# Minibinder design against a putative mannose-6-phosphate isomerase from Bacteria

The target is a putative mannose-6-phosphate isomerase from Bacteria, and the binder is a 73-residue minibinder.

Target sequence: MRSTMSVSDAGDIHVVVHGQQAYRGKQGLDYTPGISATSVGSRALWLGAVTIPPGGRTKAHVHEQHESAFYLVSGEEVELWIGNALEHRHLAHPGDYLYIPPGIPHVAVNRTPVPAFFVGARTDPSEQESVVMTPNLDGLVP

Starting design, the first incumbent: NRERLREEIVALLAEAAQELEKAEGADGLLEELREVAERFREGGHSSEELREMIRKLRRILRRIREKVRRQRQ

A model of the two together, with the target as the first chain:
């Protein structure tokens, strides 16, 4: 049974958000928003769930104006490749935090047979508008 | 100093990747570029090793640009 995501309006306050419909981000991963402009009228924050499927990866991209942070909740190992030529490779495991400053290209890679599940936050309450794709860099990550 | 050399390598890698997107049938050049990128990521390089990487990246970039130029003729 698939749960239907909705915002509770009990009590006329949008402080608890129950299940939200997943959407496909421009970088090719599924996001489940929780706190956003769409769900609660957030003016600055986005907080939601992000999953990198087994063998999956993002496309190379940049967040021009906002910071992003992620907490790796479950999975095995995720690679974060970051830099103007994706020259830095970092490994993350459950319990680790990832920080992505604005303006720097990055790719996240899950080479493992287990989904990588994160809680993600960013300083852009919109669902899509702050992702600029950098496909020229995709080839630099094997 | 080595930091300046590292910054130059990053700039050349990014520039070569950008130019390579314009080239057709350039898998060999992409592989050469990846080899330098991987070597650079390993770290621990002397200034002379970094200079060698810069020279190699400049040669790769020239070959990419020539290939793109020929494709446009």
């Amino acid at each position: 049974m698939r749960s239907t995501m909705s915002v509770s309006d009990a009590g006329d306050i949008h402080v608890v958000v129950h299940g939200q419909q997943a959407y496909r981000g421009k970088q090719g991963l599924d996001y489940t928003p929780g706190i956003s402009a769409t769900s609660v009228g957030s003016r600055a924050l986005w907080l939601g769930a992000v999953t990198i499927p087994p063998g999956g990866r993002t496309k190379a991209h940049v967040h021009e104006q906002h910071e992003s942070a992620f907490y790796l909740v479950s999975g095995e190992e995720v690679e974060l490749w970051i830099g103007n030529a994706l020259e830095h490779r970092h490994l993350a495991h459950p319990g680790d935090y990832l920080y992505i400053p604005p303006g720097i290209p990055h790719v996240a890679v899950n080479r493992t047979p287990v989904p990588a599940f994160f809680v993600g936050a960013r300083t852009d309450p919109s669902e899509q508008e702050s992702v600029v794709m950098t496909p020229n860099l995709d080839g630099l990550v094997p | 100093n080595r930091e300046r050399l590292r910054e130059e390598i990053v700039a050349l890698l990014a520039e070569a990747a950008q130019e390579l997107e314009k080239a057709e049938g350039a898998d060999g050049l992409l592989e050469e570029l990846r080899e330098v990128a991987e070597r650079f990521r390993e770290g621990g390089h002397s200034s002379e090793e970094l200079r060698e990487m810069i020279r190699k990246l400049r040669r790769i970039l020239r070959r990419i640009r020539e290939k793109v130029r020929r494709q446009r003729q």

Every structure and every change in binding described here was computed, not measured.

## L33N

The first design made a single swap in the binder's second helix, L33N. Its predicted affinity was lower than the incumbent's, so L33 stayed. In the incumbent, L33 packed against the target's L140, a leucine in a short helix near the end of the target chain. The model gave no dependable placement for N33, so its contacts can't be read. A likely reason for the loss is polarity: asparagine puts an amide where two greasy side chains had met.

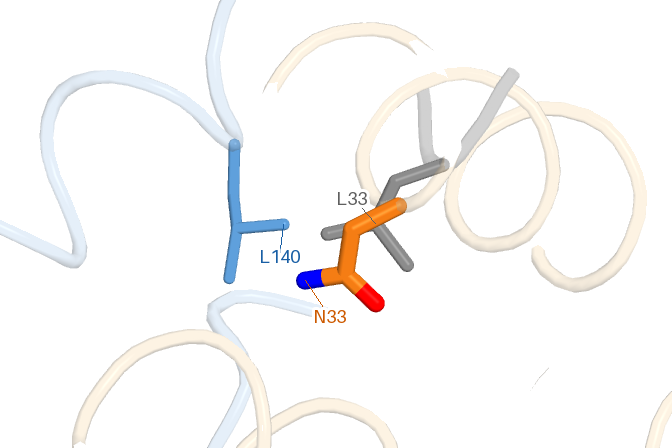
Binder swap L33N beside the target's L140, with the old side chain in gray, the new one in orange and the target in blue. Throughout, dashed lines are the polar contacts of just the one model drawn; the text counts only contacts that most of the models share.

## R34S

Next along the same helix came R34S. The model rated this design less likely to bind, and the incumbent was kept. The R34 side chain had hydrogen-bonded to the backbone of the target's G139, next to L140. Serine can also hydrogen-bond, but it is far shorter and carries no charge, so it probably could not replace the arginine. The pose for S34 was too uncertain to confirm that.

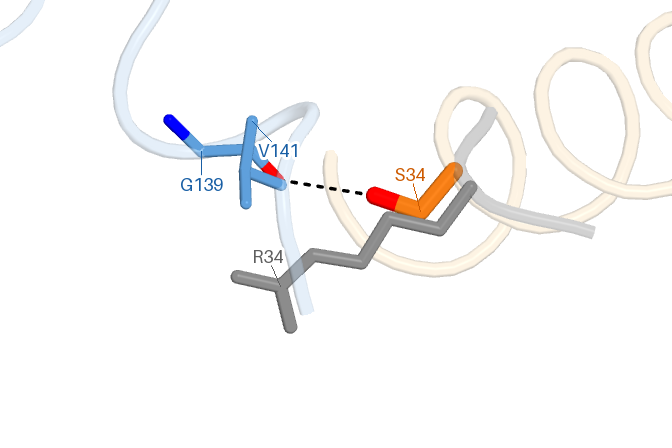
Binder swap R34S, shown with G139 and V141 of the target.

## Q18E + E21A

This design paired two swaps on the first helix, Q18E and E21A. Predicted binding was essentially unchanged, and neither swap was carried forward. Q18 had only grazed the target's N136, and E18 did the same. E21 had rested against N136, and the much smaller A21 still did. With the contacts so similar, a level result is unsurprising. Because the swaps were made together, however, a small gain from one could be hiding a small loss from the other.

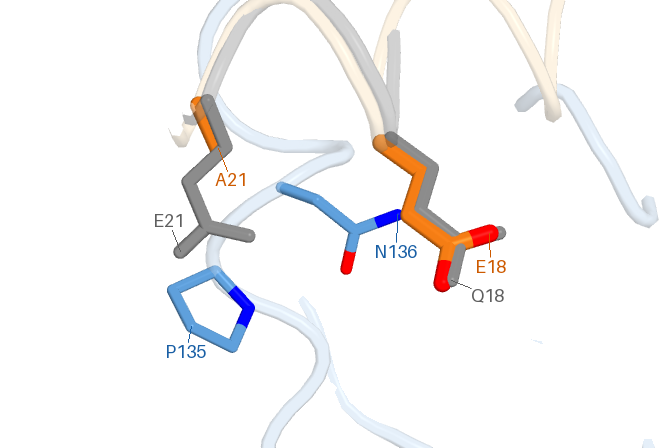
Binder swaps Q18E and E21A near P135 and N136 of the target.

## A17L + R41T

Here one swap fell on each helix: A17L on the first and R41T on the second. The result was a large predicted loss, and the incumbent stood. A17 had packed on the target's L140. R41 had done much more, lying against W81 and E87 while its side chain hydrogen-bonded to the backbone of L86 and L140. Threonine is too short and too neutral to be expected to do all that. The new pose was unreliable, though, and this design alone cannot divide the blame between the two swaps.

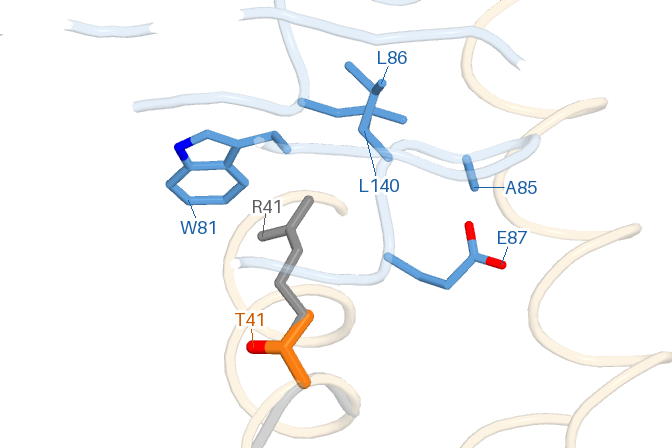
Binder swap R41T, laid onto the incumbent's pose, with W81, A85, L86, E87 and L140 of the target.

## R41E

R41E changed the same arginine on its own. It was expected to be a much weaker binder than the incumbent, which therefore kept R41. The swap reverses the side chain's charge. Arginine had sat against the target's E87, an attractive pairing, whereas glutamate would bring two negative charges together. That repulsion, along with the loss of arginine's hydrogen bonds to the target backbone, plausibly accounts for the size of the drop, although the model placed E41 with little certainty.

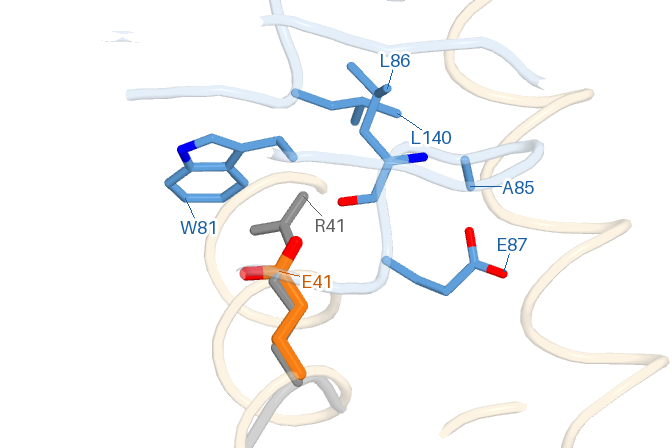
Binder swap R41E, laid onto the incumbent's pose, facing W81, A85, L86, E87 and L140 of the target.

## V10T

Attention moved to the start of the first helix with V10T. Predicted affinity fell, and V10 was retained. This valine had packed on N84 and E87, both in a target loop. Threonine is nearly the same size and shape as valine but swaps a methyl for a hydroxyl, so the comparison is mostly one of polarity. The likely inference is that this spot favors a fully nonpolar side chain, though T10 itself had no trustworthy pose.

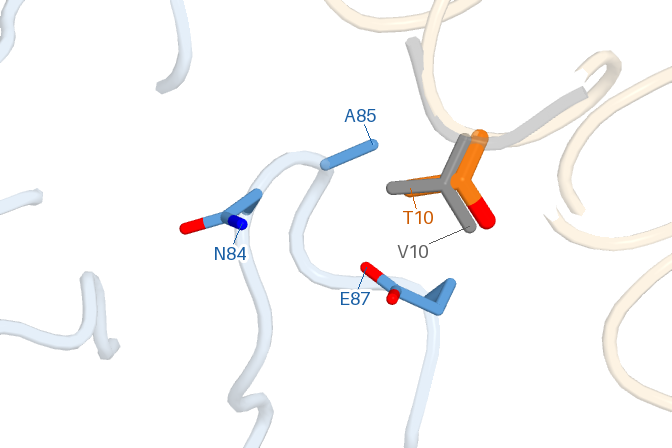
Binder swap V10T near N84, A85 and E87 of the target.

## L13Y + A14D

Two neighbors on the first helix changed together, L13Y and A14D. The model predicted far weaker binding, and both swaps were dropped. L13 had packed on the target's A85, while A14 made only light contact with N84, A85 and N136. The design brought in a bulky aromatic ring at one position and a negative charge at the other. Either could be disruptive in a closely packed area, but the pair was never separated and the new pose was unclear, so the cause remains open.

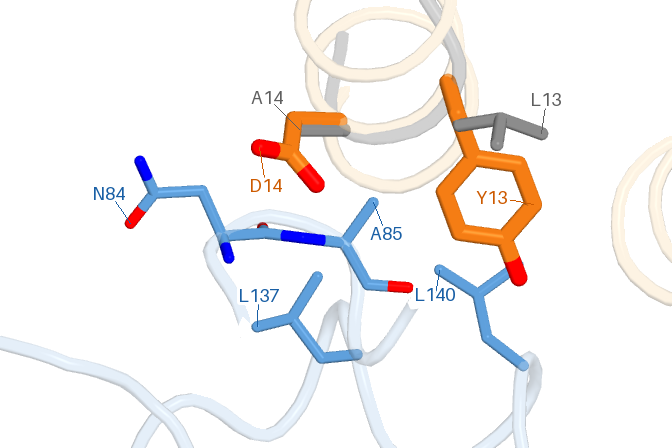
Binder swaps L13Y and A14D, laid onto the incumbent's pose, with N84, A85, L137 and L140 of the target.

## A17L + L33A

This design enlarged one residue and trimmed another: A17L on the first helix, L33A on the second. Predicted binding was greatly reduced, leaving the incumbent in place. Both original residues packed on the target's L140, one from each helix. On paper, the swaps might look like a trade of bulk from one side of that leucine to the other. The model did not treat them as equivalent, and with no firm pose for either new residue, the contacts do not show why.

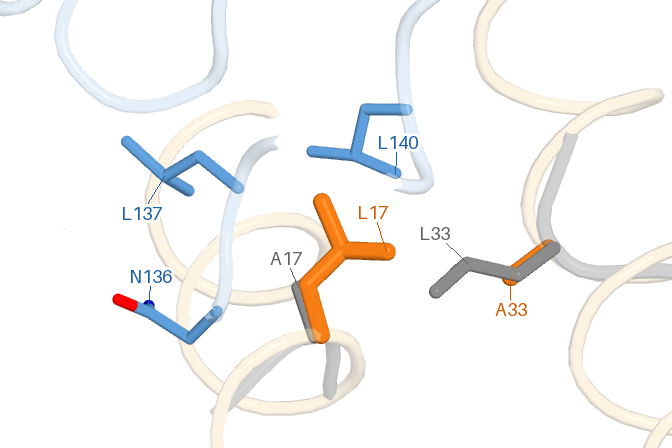
Binder swaps A17L and L33A, laid onto the incumbent's pose, around N136, L137 and L140 of the target.

## A17L

A17L was then tried by itself. It was a predicted loss, plain but smaller than in either pairing that had included it, and A17 remained. Since leucine is just as nonpolar as alanine, size is the likelier problem: the space beside the target's L140 may have no room for a longer side chain. The comparison also suggests that R41T and L33A each added harm of their own in the earlier pairs. L17 was not confidently placed.

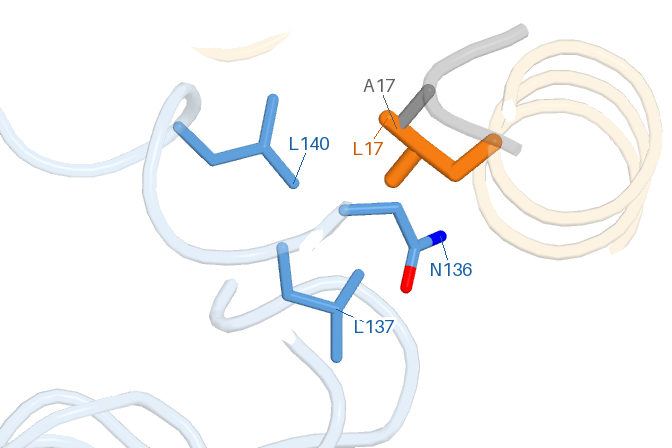
Binder swap A17L beside N136, L137 and L140 of the target.

## L33Y

Position 33 returned with an aromatic side chain, L33Y. This design was expected to be a weaker binder, and the incumbent's leucine held its place. Tyrosine offers plenty of surface to pack on the target's L140, but it is larger than leucine, rigid, and tipped with a hydroxyl. Its bulk or its polar end may be at fault; the uncertain pose does not say which. Together with L33N, it leaves leucine as the better fit here.

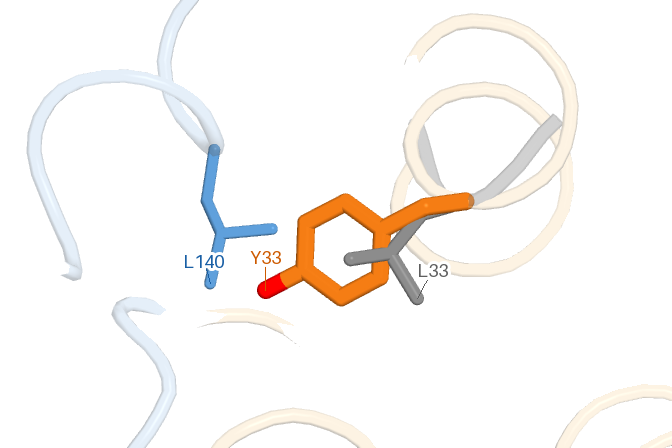
Binder swap L33Y, laid onto the incumbent's pose, next to the target's L140.

## L13V

L13V took one carbon off a leucine in the first helix. It brought a predicted gain, and this design became the new incumbent, carrying V13 forward. L13 had packed on the target's A85 alone; V13 touched both A85 and L140. Elsewhere, the side chain of E21 gained a hydrogen bond to the backbone of N136, while R41 lost its bond to the backbone of L140. The smaller side chain probably let the helix settle more comfortably against the target.

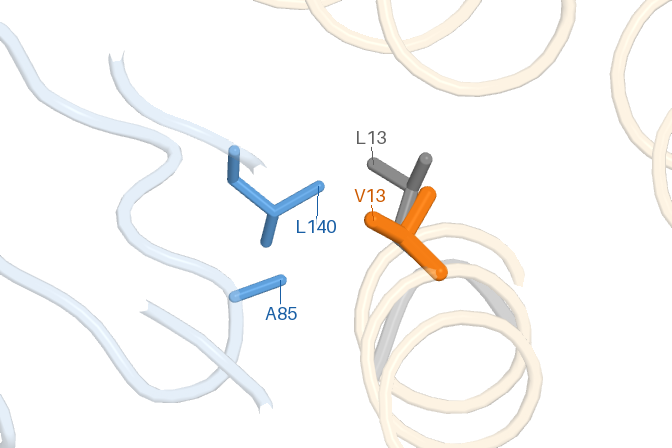
Binder swap L13V between A85 and L140 of the target.

## A17F

Starting from the V13 design, A17F put a large aromatic ring on the first helix. The predicted loss was large, and A17 was kept. The alanine had packed on the target's L140. Phenylalanine is nonpolar, as leucine is, yet both swaps were unfavorable, which again points to size as the likely obstacle. No reliable pose was available to show where the ring would go.

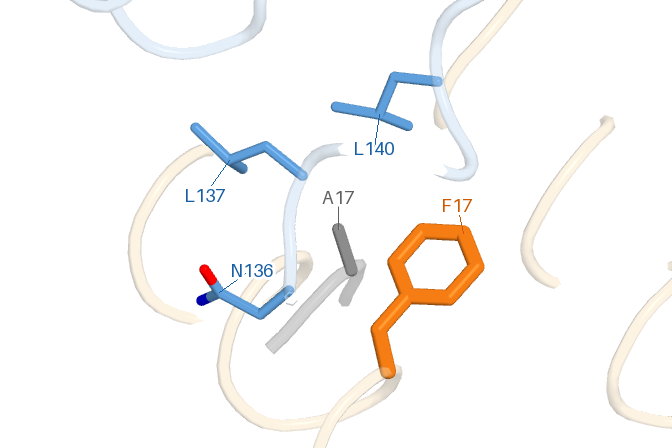
Binder swap A17F near N136, L137 and L140 of the target.

## V10I + L33R

This design joined V10I on the first helix to L33R on the second. By the model, it was much less likely to bind, and neither swap was kept. V10 had packed on N84 and E87, and L33 on L140. Isoleucine is only a modest enlargement of valine, whereas L33R sets a charged side chain against a leucine. The arginine looks the likelier culprit, but the two were not tested apart and neither was placed with confidence.

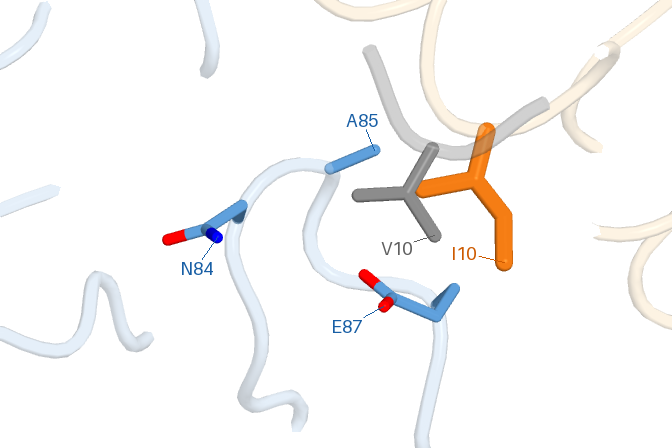
Binder swap V10I, one of the two made in this design, near N84, A85 and E87 of the target.

## V10L

V10L kept position 10 nonpolar but made it longer. Predicted affinity was far lower, so the incumbent's valine stayed. Leucine has just one more carbon than valine and is no more polar, so size or shape is the probable issue where this residue meets N84 and E87. The severity is still striking for so small a change, and without a dependable pose for L10 the contacts do not explain it.

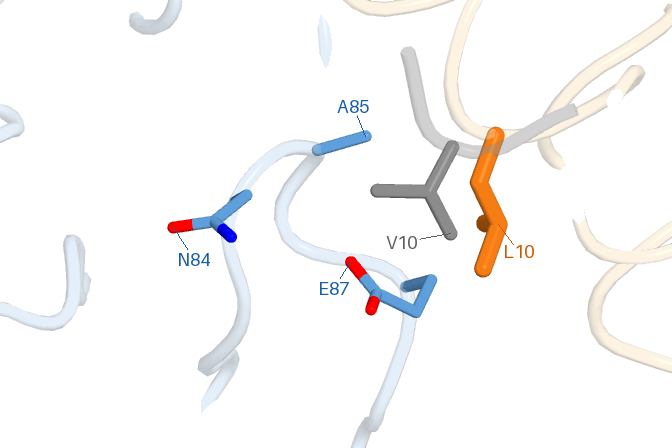
Binder swap V10L beside N84, A85 and E87 of the target.

## Q18S + A37L

Q18S on the first helix was combined with A37L on the second. Predicted binding improved, and the incumbent now carried S18 and L37 as well as V13. A37 had made no lasting contact with the target, whereas L37 packed on E87 and L140. S18 still only brushed N136, as Q18 had. R41 also regained its hydrogen bond to the backbone of L140. The added nonpolar surface at 37 is a natural explanation, but a share for Q18S cannot be excluded.

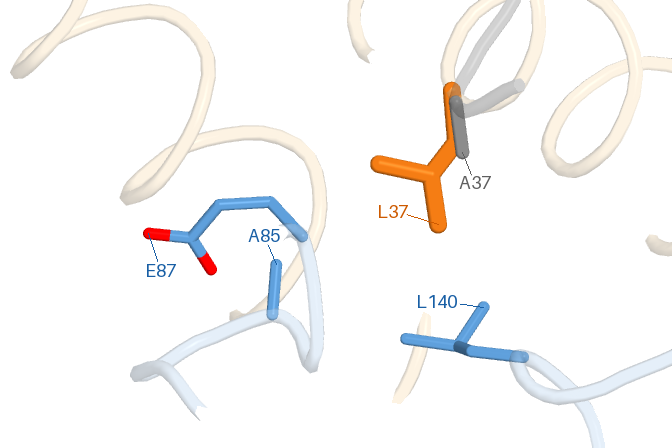
Binder swap A37L, one of the two made in this design, with A85, E87 and L140 of the target.

## V10Q

V10Q placed a longer, polar side chain at position 10. It was a large predicted loss, and V10 survived once more. Glutamine departs from valine in both respects already seen to be unfavorable here, being more polar, like threonine, and longer, like leucine. Either would fit the outcome. The contacts with N84 and E87 could not be followed, because Q10 had no settled position.

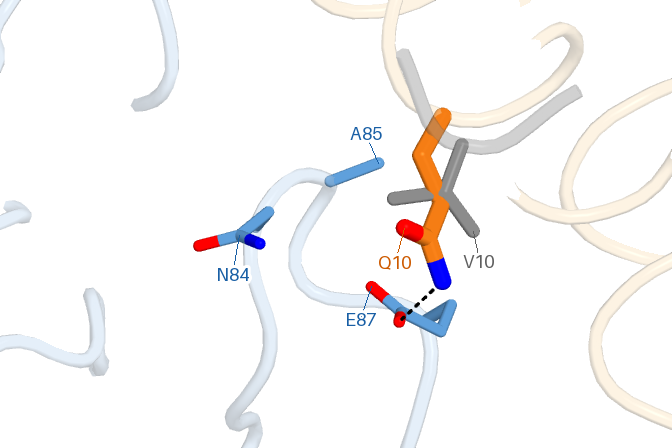
Binder swap V10Q near N84, A85 and E87 of the target.

## A14V

A14V added two methyl groups to the first helix. The design was expected to be a stronger binder, and it replaced the incumbent. A14 had made only slight contact with N84, A85 and N136; V14 packed properly on N84 and A85. S18 also gained a hydrogen bond to N136, and L30 came to pack on G139. A little more nonpolar surface probably filled space that alanine had left open.

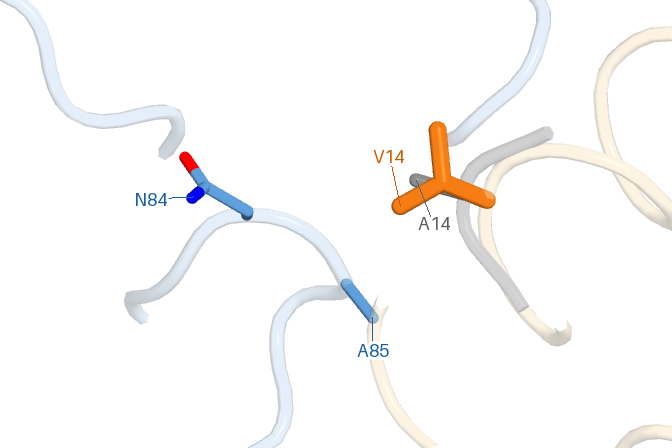
Binder swap A14V against N84 and A85 of the target.

## The final design

The A14V design is the overall best. It differs from the start by L13V, A14V, Q18S and A37L, and its predicted affinity is far higher than the starting design's.

Final design: NRERLREEIVALVVEAASELEKAEGADGLLEELREVLERFREGGHSSEELREMIRKLRRILRRIREKVRRQRQ

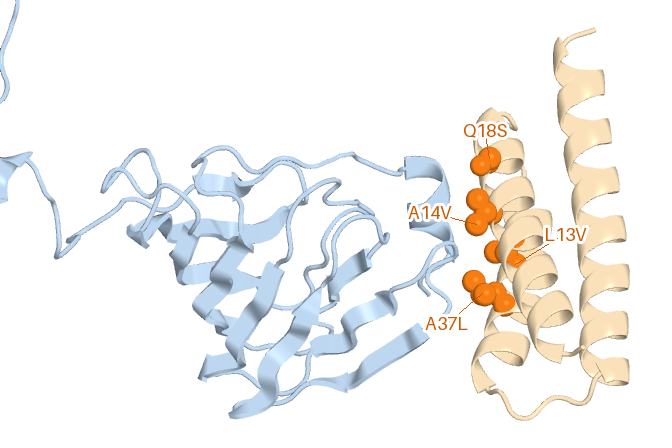
The whole final complex, with the target in pale blue, the binder in pale orange, and the side chains that differ from the start as orange spheres.

## What this target wants from a binder

The predictions favor two helices that meet the target's 84–87 loop and its 135–140 helix with small, well-fitted nonpolar side chains, held by arginines at the edge.

On the first helix, position 10 favors valine: threonine, leucine and glutamine all lost on their own, so both polarity and extra length are best avoided. Valine also did well at 13 and 14, against A85 and its neighbors. Tyrosine at 13 and aspartate at 14 failed together, so which did the harm is unknown. Position 17 should stay alanine, since leucine and phenylalanine were both unfavorable beside L140. Positions 18 and 21 look more forgiving, though they were only ever changed alongside other residues.

On the second helix, position 33 favors leucine on L140; asparagine and tyrosine each lost alone, while alanine and arginine lost only in pairs. Leucine at 37 is promising for its contacts with E87 and L140, with the caveat that it arrived with Q18S. Arginine is favored at 34, where serine was worse, and above all at 41, where it reaches W81, E87 and the backbone of L86 and L140. A negative charge at 41 is the clearest thing to avoid.